# A nanobody against a histidine kinase domain

The target is the dimerisation and phosphoacceptor domain of a signal transduction histidine kinase from Acidobacteriota. Its binding site is a helical surface mixing hydrophobic and polar side chains.

Target sequence: MTSSLAARPGVCRGNLDEQGSRVPADATDLTALFHRLNNQLGVILAHAELLQVRAGDEQSRSRASEVVRGALDALTTTREIREQWEGSRPSKE

Starting nanobody: EVQLVESGGGLVQAGGSLRLSCVASGIDYDSSQMAWYRQPPGNERDWVATILPGGTLYADSVKGRFTVSRDNAKNTLYLQMNSLEPEDTATYYCWDFFDIIWGQGTLVTVSS

Predicted starting complex, target first:
Amino acid sequence: MTSSLAARPGVCRGNLDEQGSRVPADATDLTALFHRLNNQLGVILAHAELLQVRAGDEQSRSRASEVVRGALDALTTTREIREQWEGSRPSKE
Amino acid sequence: EVQLVESGGGLVQAGGSLRLSCVASGIDYDSSQMAWYRQPPGNERDWVATILPGGTLYADSVKGRFTVSRDNAKNTLYLQMNSLEPEDTATYYCWDFFDIIWGQGTLVTVSS
Repeated sequence: MTSSLAARPGVCRGNLDEQGSRVPADATDLTALFHRLNNQLGVILAHAELLQVRAGDEQSRSRASEVVRGALDALTTTREIREQWEGSRPSKE
Repeated sequence: EVQLVESGGGLVQAGGSLRLSCVASGIDYDSSQMAWYRQPPGNERDWVATILPGGTLYADSVKGRFTVSRDNAKNTLYLQMNSLEPEDTATYYCWDFFDIIWGQGTLVTVSS
């Protein structure tokens, strides 16, 4: 949750913005969050690719391959969520 | 709309060098995560390198011989390939993590 739980916003968990507080969502601008999530998944994917090529046995390679697949699936799901969010906004001409 | 166009492939003798380019349009360069993959003839795609904000990761088979760089003013990702070997023969693709798209590829053939 960012950690937060609802009932008590004062029990906030950390966000890494400059003020250390949650950014209000005017028009629900999620663009920065999508970029951040993609960056995080990209790091995961890149390291999993490296582990896959370095695997010294079949079990390790299979586990690395599952992580690669999971990261790719997560990137795809993130794009789908972004596209639905963009489609629910007022469209541009 | 995001488009990726690779170029710079060709025929080169073993031990030679090539520089590949990937021109990107429509990409939000604040994210800057892109990768190079290659597909040898008749084989599956192999990961080559990924450029991340904190640095670039390389497959062991190319580390020390290939270098990824970018020119943000030109929206271009580069792959400098040195000490080429016949095993580097493949179609090379760049890939964008945000829009999940591939370019058309550029063929590199390394003759012995």

All structures and binding outcomes here are computed, not measured. Numbering runs sequentially along each chain, without an antibody scheme. Each step makes substitutions in the reference, the best design so far.

## CDR1

Q: What does D to G at position 28 do?

A: Predicted binding is about the same, so the reference stands. Neither residue keeps steady contact with the target.

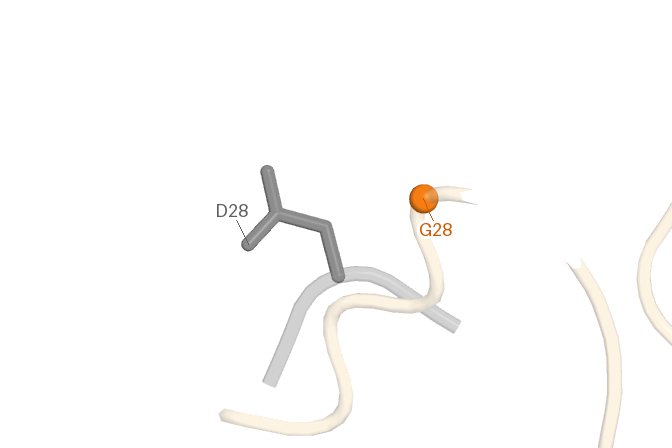
D to G at position 28, with the old binder overlaid on the new pose and no target residue near enough to draw (old side chains are gray, new ones orange and target residues blue throughout). Throughout, dashed lines are the polar contacts of just the one model drawn; the discussion ignores those that don't recur across predictions.

Q: What about S to E at position 31?

A: The modelled interaction hardly changes, and S31 stays. Both side chains rest against the target's H35, and the added charge finds no salt bridge.

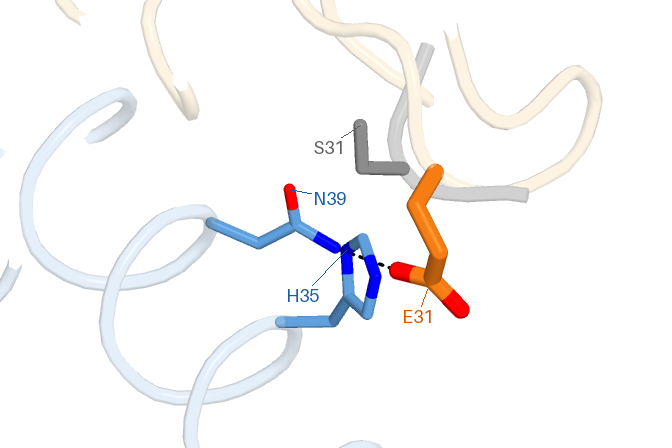
S to E at position 31, beside target H35 and N39.

## CDR3 and CDR2

Q: How does F to W at position 98 fare?

A: It is predicted to bind more tightly and becomes the reference. Both rings contact target F34, H35, N38 and R82, and the backbone hydrogen bond to R82 persists. The larger indole probably covers this patch better, even though binder D99 loses its salt bridge with R82.

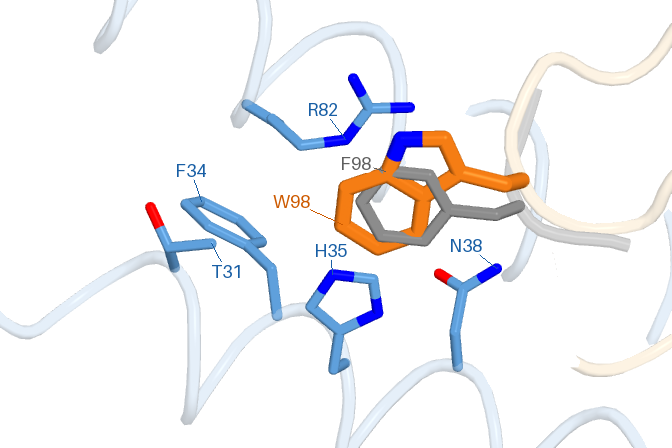
F to W at position 98, with target F34, H35, N38 and R82.

Q: What follows from T to I at position 50?

A: The modelled interaction gets much weaker, so T50 stays. Either residue touches target A46, but binder Y37 and D60 lose their packing against target E49 and R54, respectively. The bulkier isoleucine may push the framework out of place. Binder D99 regains its salt bridge, without rescuing the design.

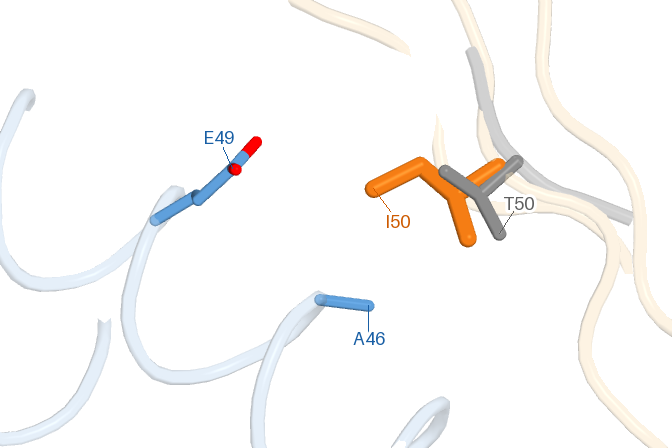
T to I at position 50, near target A46 and E49, with the old binder overlaid on the new pose.

Q: What happens with W to D at position 98 and I to S at position 100?

A: The pair falls far behind in the prediction and is dropped. D98 gives up the ring's packing and makes only a backbone hydrogen bond to target N38. S100 merely grazes target L75 and R79, where isoleucine sat snugly. Lost hydrophobic surface is a likely cause, though the two effects cannot be separated.

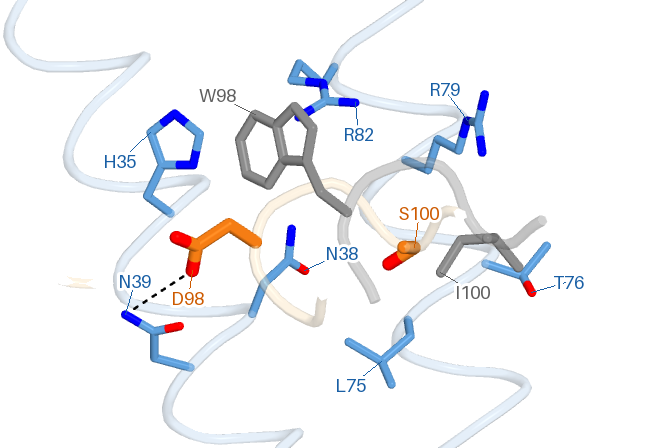
W to D at position 98 and I to S at position 100, with target H35, N38, L75, R79 and R82.

Q: How about T to I at position 50 with W to Q at position 98?

A: By the model, this variant is much less likely to bind, and the reference holds. It has no reliable placement, so new contacts cannot be read. Since I50 alone was already costly, this says little about Q98.

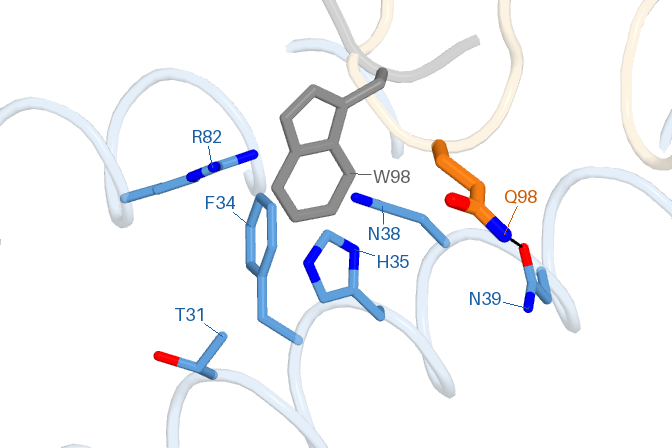
W to Q at position 98, with target F34, H35, N38 and R82.

Q: What does I to Q at position 100 do alone?

A: The prediction is level with the reference, which keeps I100. Glutamine still lies against target L75 and R79, adding hydrogen bonds to T76, R79 and the L75 backbone. Losses elsewhere may offset these: binder Q33 gives up a hydrogen bond to target N39, and binder W95 leaves target L45.

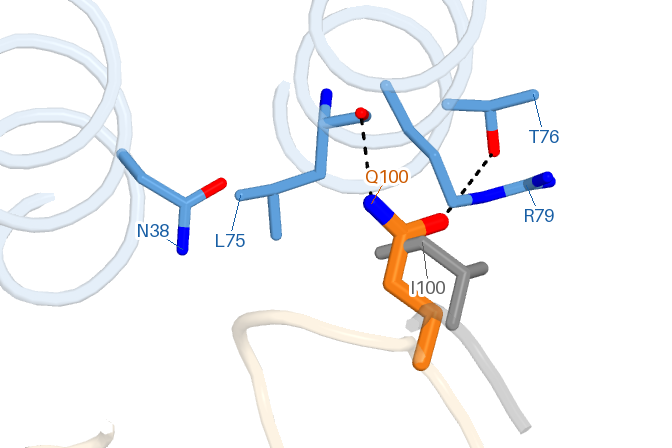
I to Q at position 100, beside target L75, T76 and R79.

Q: What comes of L to V at position 52 with D to L at position 99?

A: The design is predicted to bind more weakly and is set aside. Binder L52 spans target V43 and A46, whereas valine reaches only V43. Position 99 just brushes target R79 either way, and binder W98 loses its packing with target N38. Valine's shorter reach may matter, but it is not tested alone.

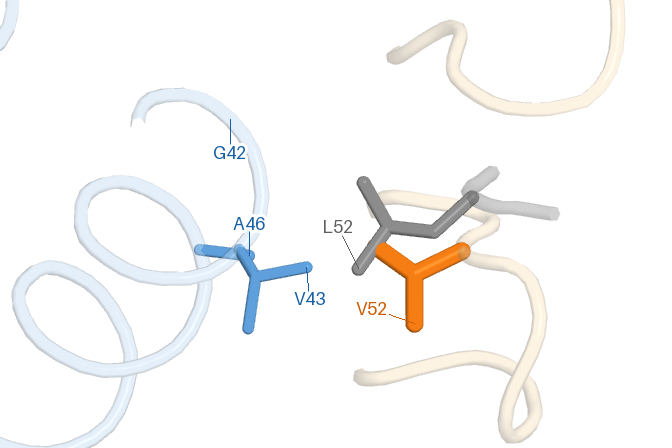
L to V at position 52, facing target G42, V43 and A46.

Q: What results from F to Y at position 97 with D to T at position 99?

A: The modelled interaction gets stronger, and both substitutions enter the reference. Like phenylalanine, Y97 covers target G42, L45 and L75 and hydrogen-bonds to N38 through its backbone. T99 adds a backbone hydrogen bond to target R79, which aspartate only grazed. That bond may help, but neither substitution can claim the gain alone.

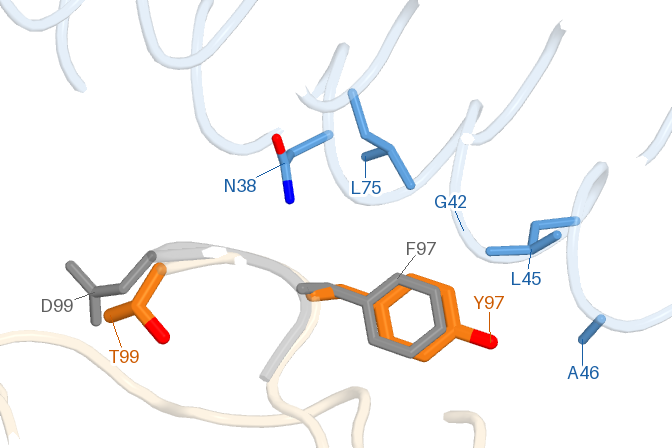
F to Y at position 97 and D to T at position 99, with target N38, G42, L45 and L75.

Q: How does L to Y at position 57 fare with W to D at position 98?

A: Predicted binding is far weaker, and neither is kept. The model cannot settle on a placement. The variant replaces both the leucine against target A46 and H47 and the tryptophan on the F34 patch, so either could be responsible.

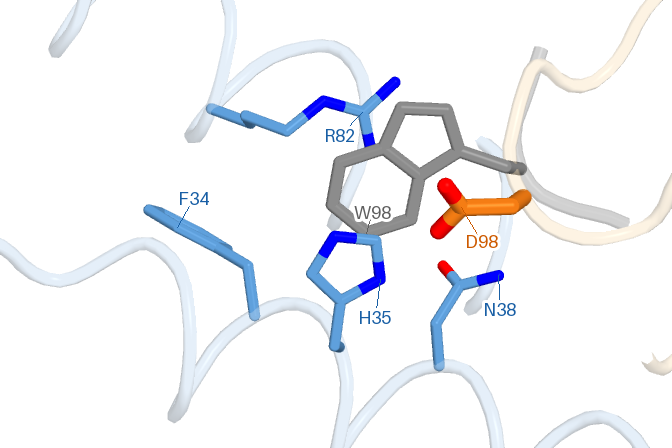
W to D at position 98, overlaid on the earlier design's pose, with target F34, H35, N38 and R82.

## The loops around target N38 and N39

Q: What does S to N at position 32 change?

A: Predicted binding barely moves, and S32 remains. Serine only skims target N39 in this reference, and asparagine makes no lasting contact, so little seems to be at stake.

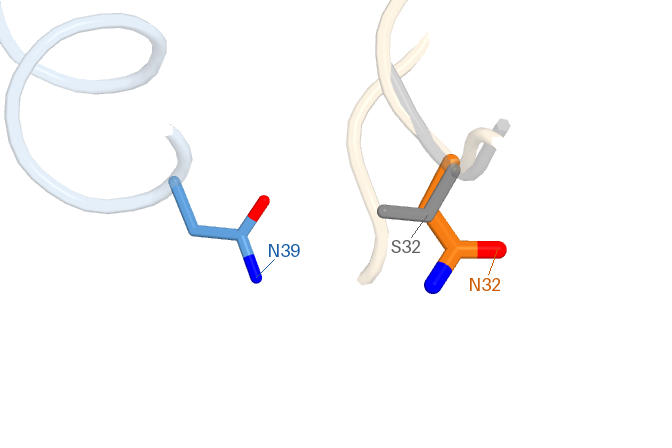
S to N at position 32, near target N39.

Q: What happens with P to V at position 53 and Y to G at position 97?

A: The pair comes out ahead in the prediction and becomes the reference. Binder V53 lightly touches target N39, where proline had no steady contact. G97 loses the ring's packing but keeps the backbone hydrogen bond to target N38. Binder W95 now reaches target L75, while binder Q33 loses contacts with N39. The loops may settle differently, though the contacts do not clearly explain the gain or assign it to either substitution.

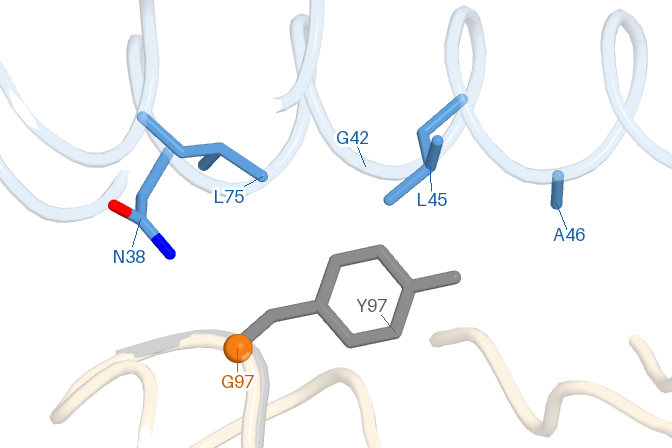
Y to G at position 97, with target N38, G42, L45 and L75.

Q: What about T to G at position 99 with I to Q at position 100?

A: The modelled interaction gets weaker, leaving the reference unchanged. G99 loses the backbone hydrogen bond to target R79. Q100 keeps target L75 and hydrogen-bonds to T76, but no longer lies against R79. Q100 was neutral earlier, which casts suspicion on G99, although the background has since changed.

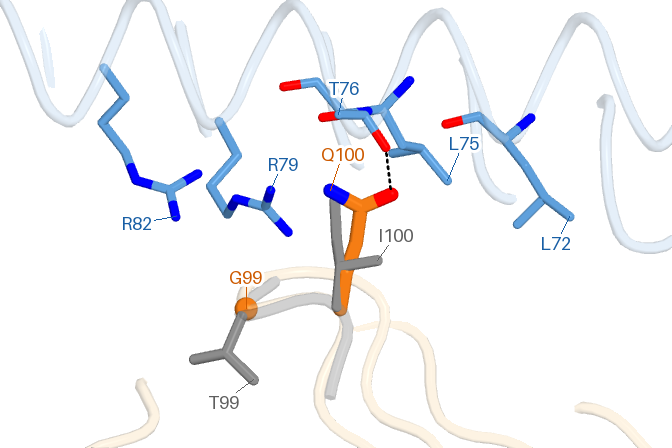
T to G at position 99 and I to Q at position 100, with target L75, T76, R79 and R82.

Q: How does G to S at position 97 fare?

A: It comes out behind in the prediction, so G97 stays. The backbone hydrogen bond to target N38 survives, and binder Q33 even regains contacts with N39, so the contacts do not explain the decline. This loop arrangement may benefit from backbone angles that glycine adopts more easily.

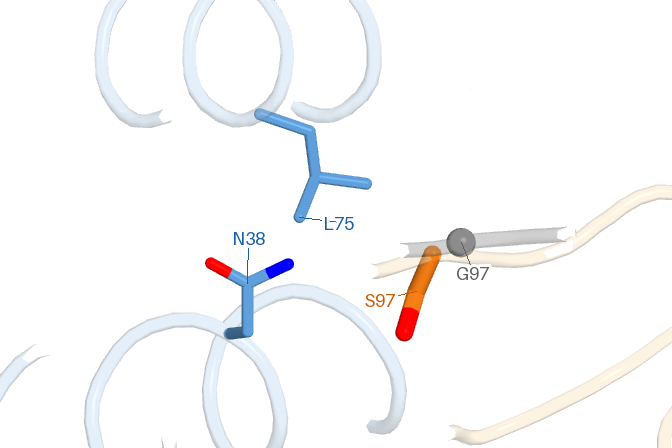
G to S at position 97, near target N38 and L75.

## The hydrophobic middle of the site

Q: What follows from L to K at position 52 with G to D at position 97?

A: The variant is predicted to bind far more weakly and is discarded. Leucine covers target G42, V43 and A46, while lysine scarcely reaches A46. D97 keeps the backbone bond to target N38, but binder T50, L57 and W98 each lose a contact. Charges probably suit this largely nonpolar surface poorly, though neither is tested alone.

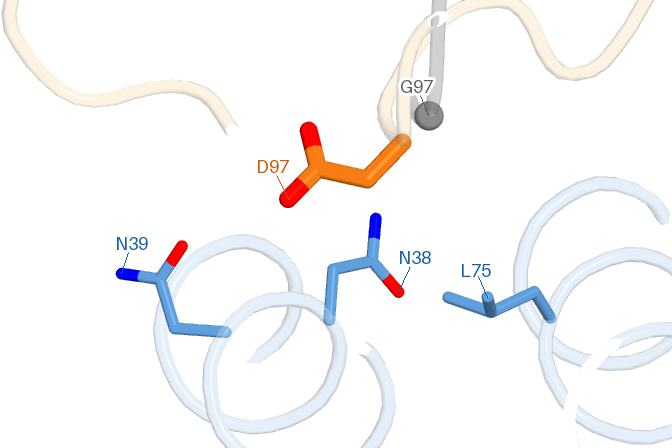
G to D at position 97, with target N38, N39 and L75.

Q: What does L to K at position 52 do with W to G at position 95?

A: Binding becomes much less likely, by the model, and the reference stands. No dependable placement emerges. Glycine removes the ring that covered target L45, L72 and L75, while lysine replaces a second hydrophobic contact, so both plausibly contribute.

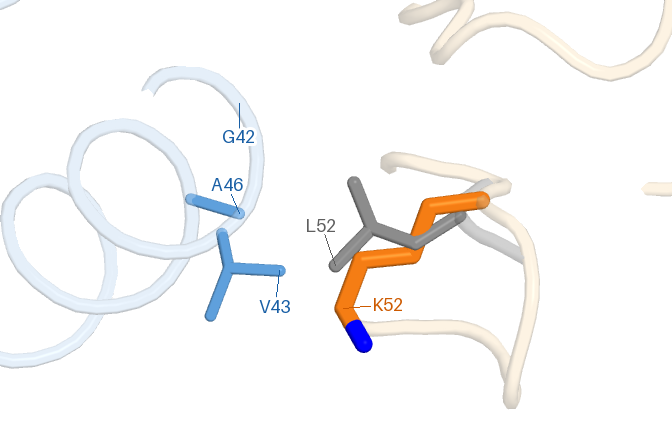
L to K at position 52, overlaid on the earlier design's pose, with target G42, V43 and A46.

## The whole interface

The best design carries V53, G97, W98 and T99. It is predicted to bind far more tightly than the starting nanobody, with a confidently modelled interface.

Final nanobody: EVQLVESGGGLVQAGGSLRLSCVASGIDYDSSQMAWYRQPPGNERDWVATILVGGTLYADSVKGRFTVSRDNAKNTLYLQMNSLEPEDTATYYCWDGWTIIWGQGTLVTVSS

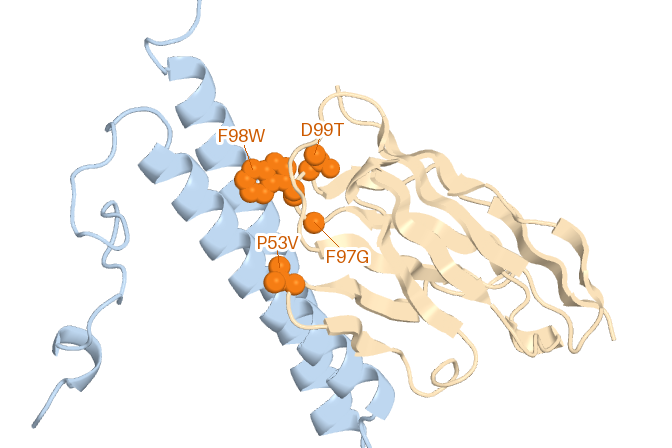
The final complex, with the target pale blue, the binder pale orange and side chains that differ from the start as orange spheres.

The predictions favor tryptophan at binder position 98, against target F34, H35, N38 and R82. They also support keeping binder W95 on the target's leucines, and binder L52 and L57 around target A46, though these three were changed only in pairs. Binder Y37, W47 and D60, never varied, hold the stretch from target E49 to R54.

In CDR3, the predictions favor glycine over serine at position 97 alongside binder V53, with backbone hydrogen bonds from G97 to target N38 and from T99 to target R79. Position 100 takes isoleucine or, in one background, glutamine, both long enough to lie against target L75. The substitutions tried at positions 28, 31 and 32 make little difference.

The predictions argue against isoleucine in place of binder T50 and, with less certainty about individual causes, against charge at positions 52 and 97 or losing either CDR3 tryptophan.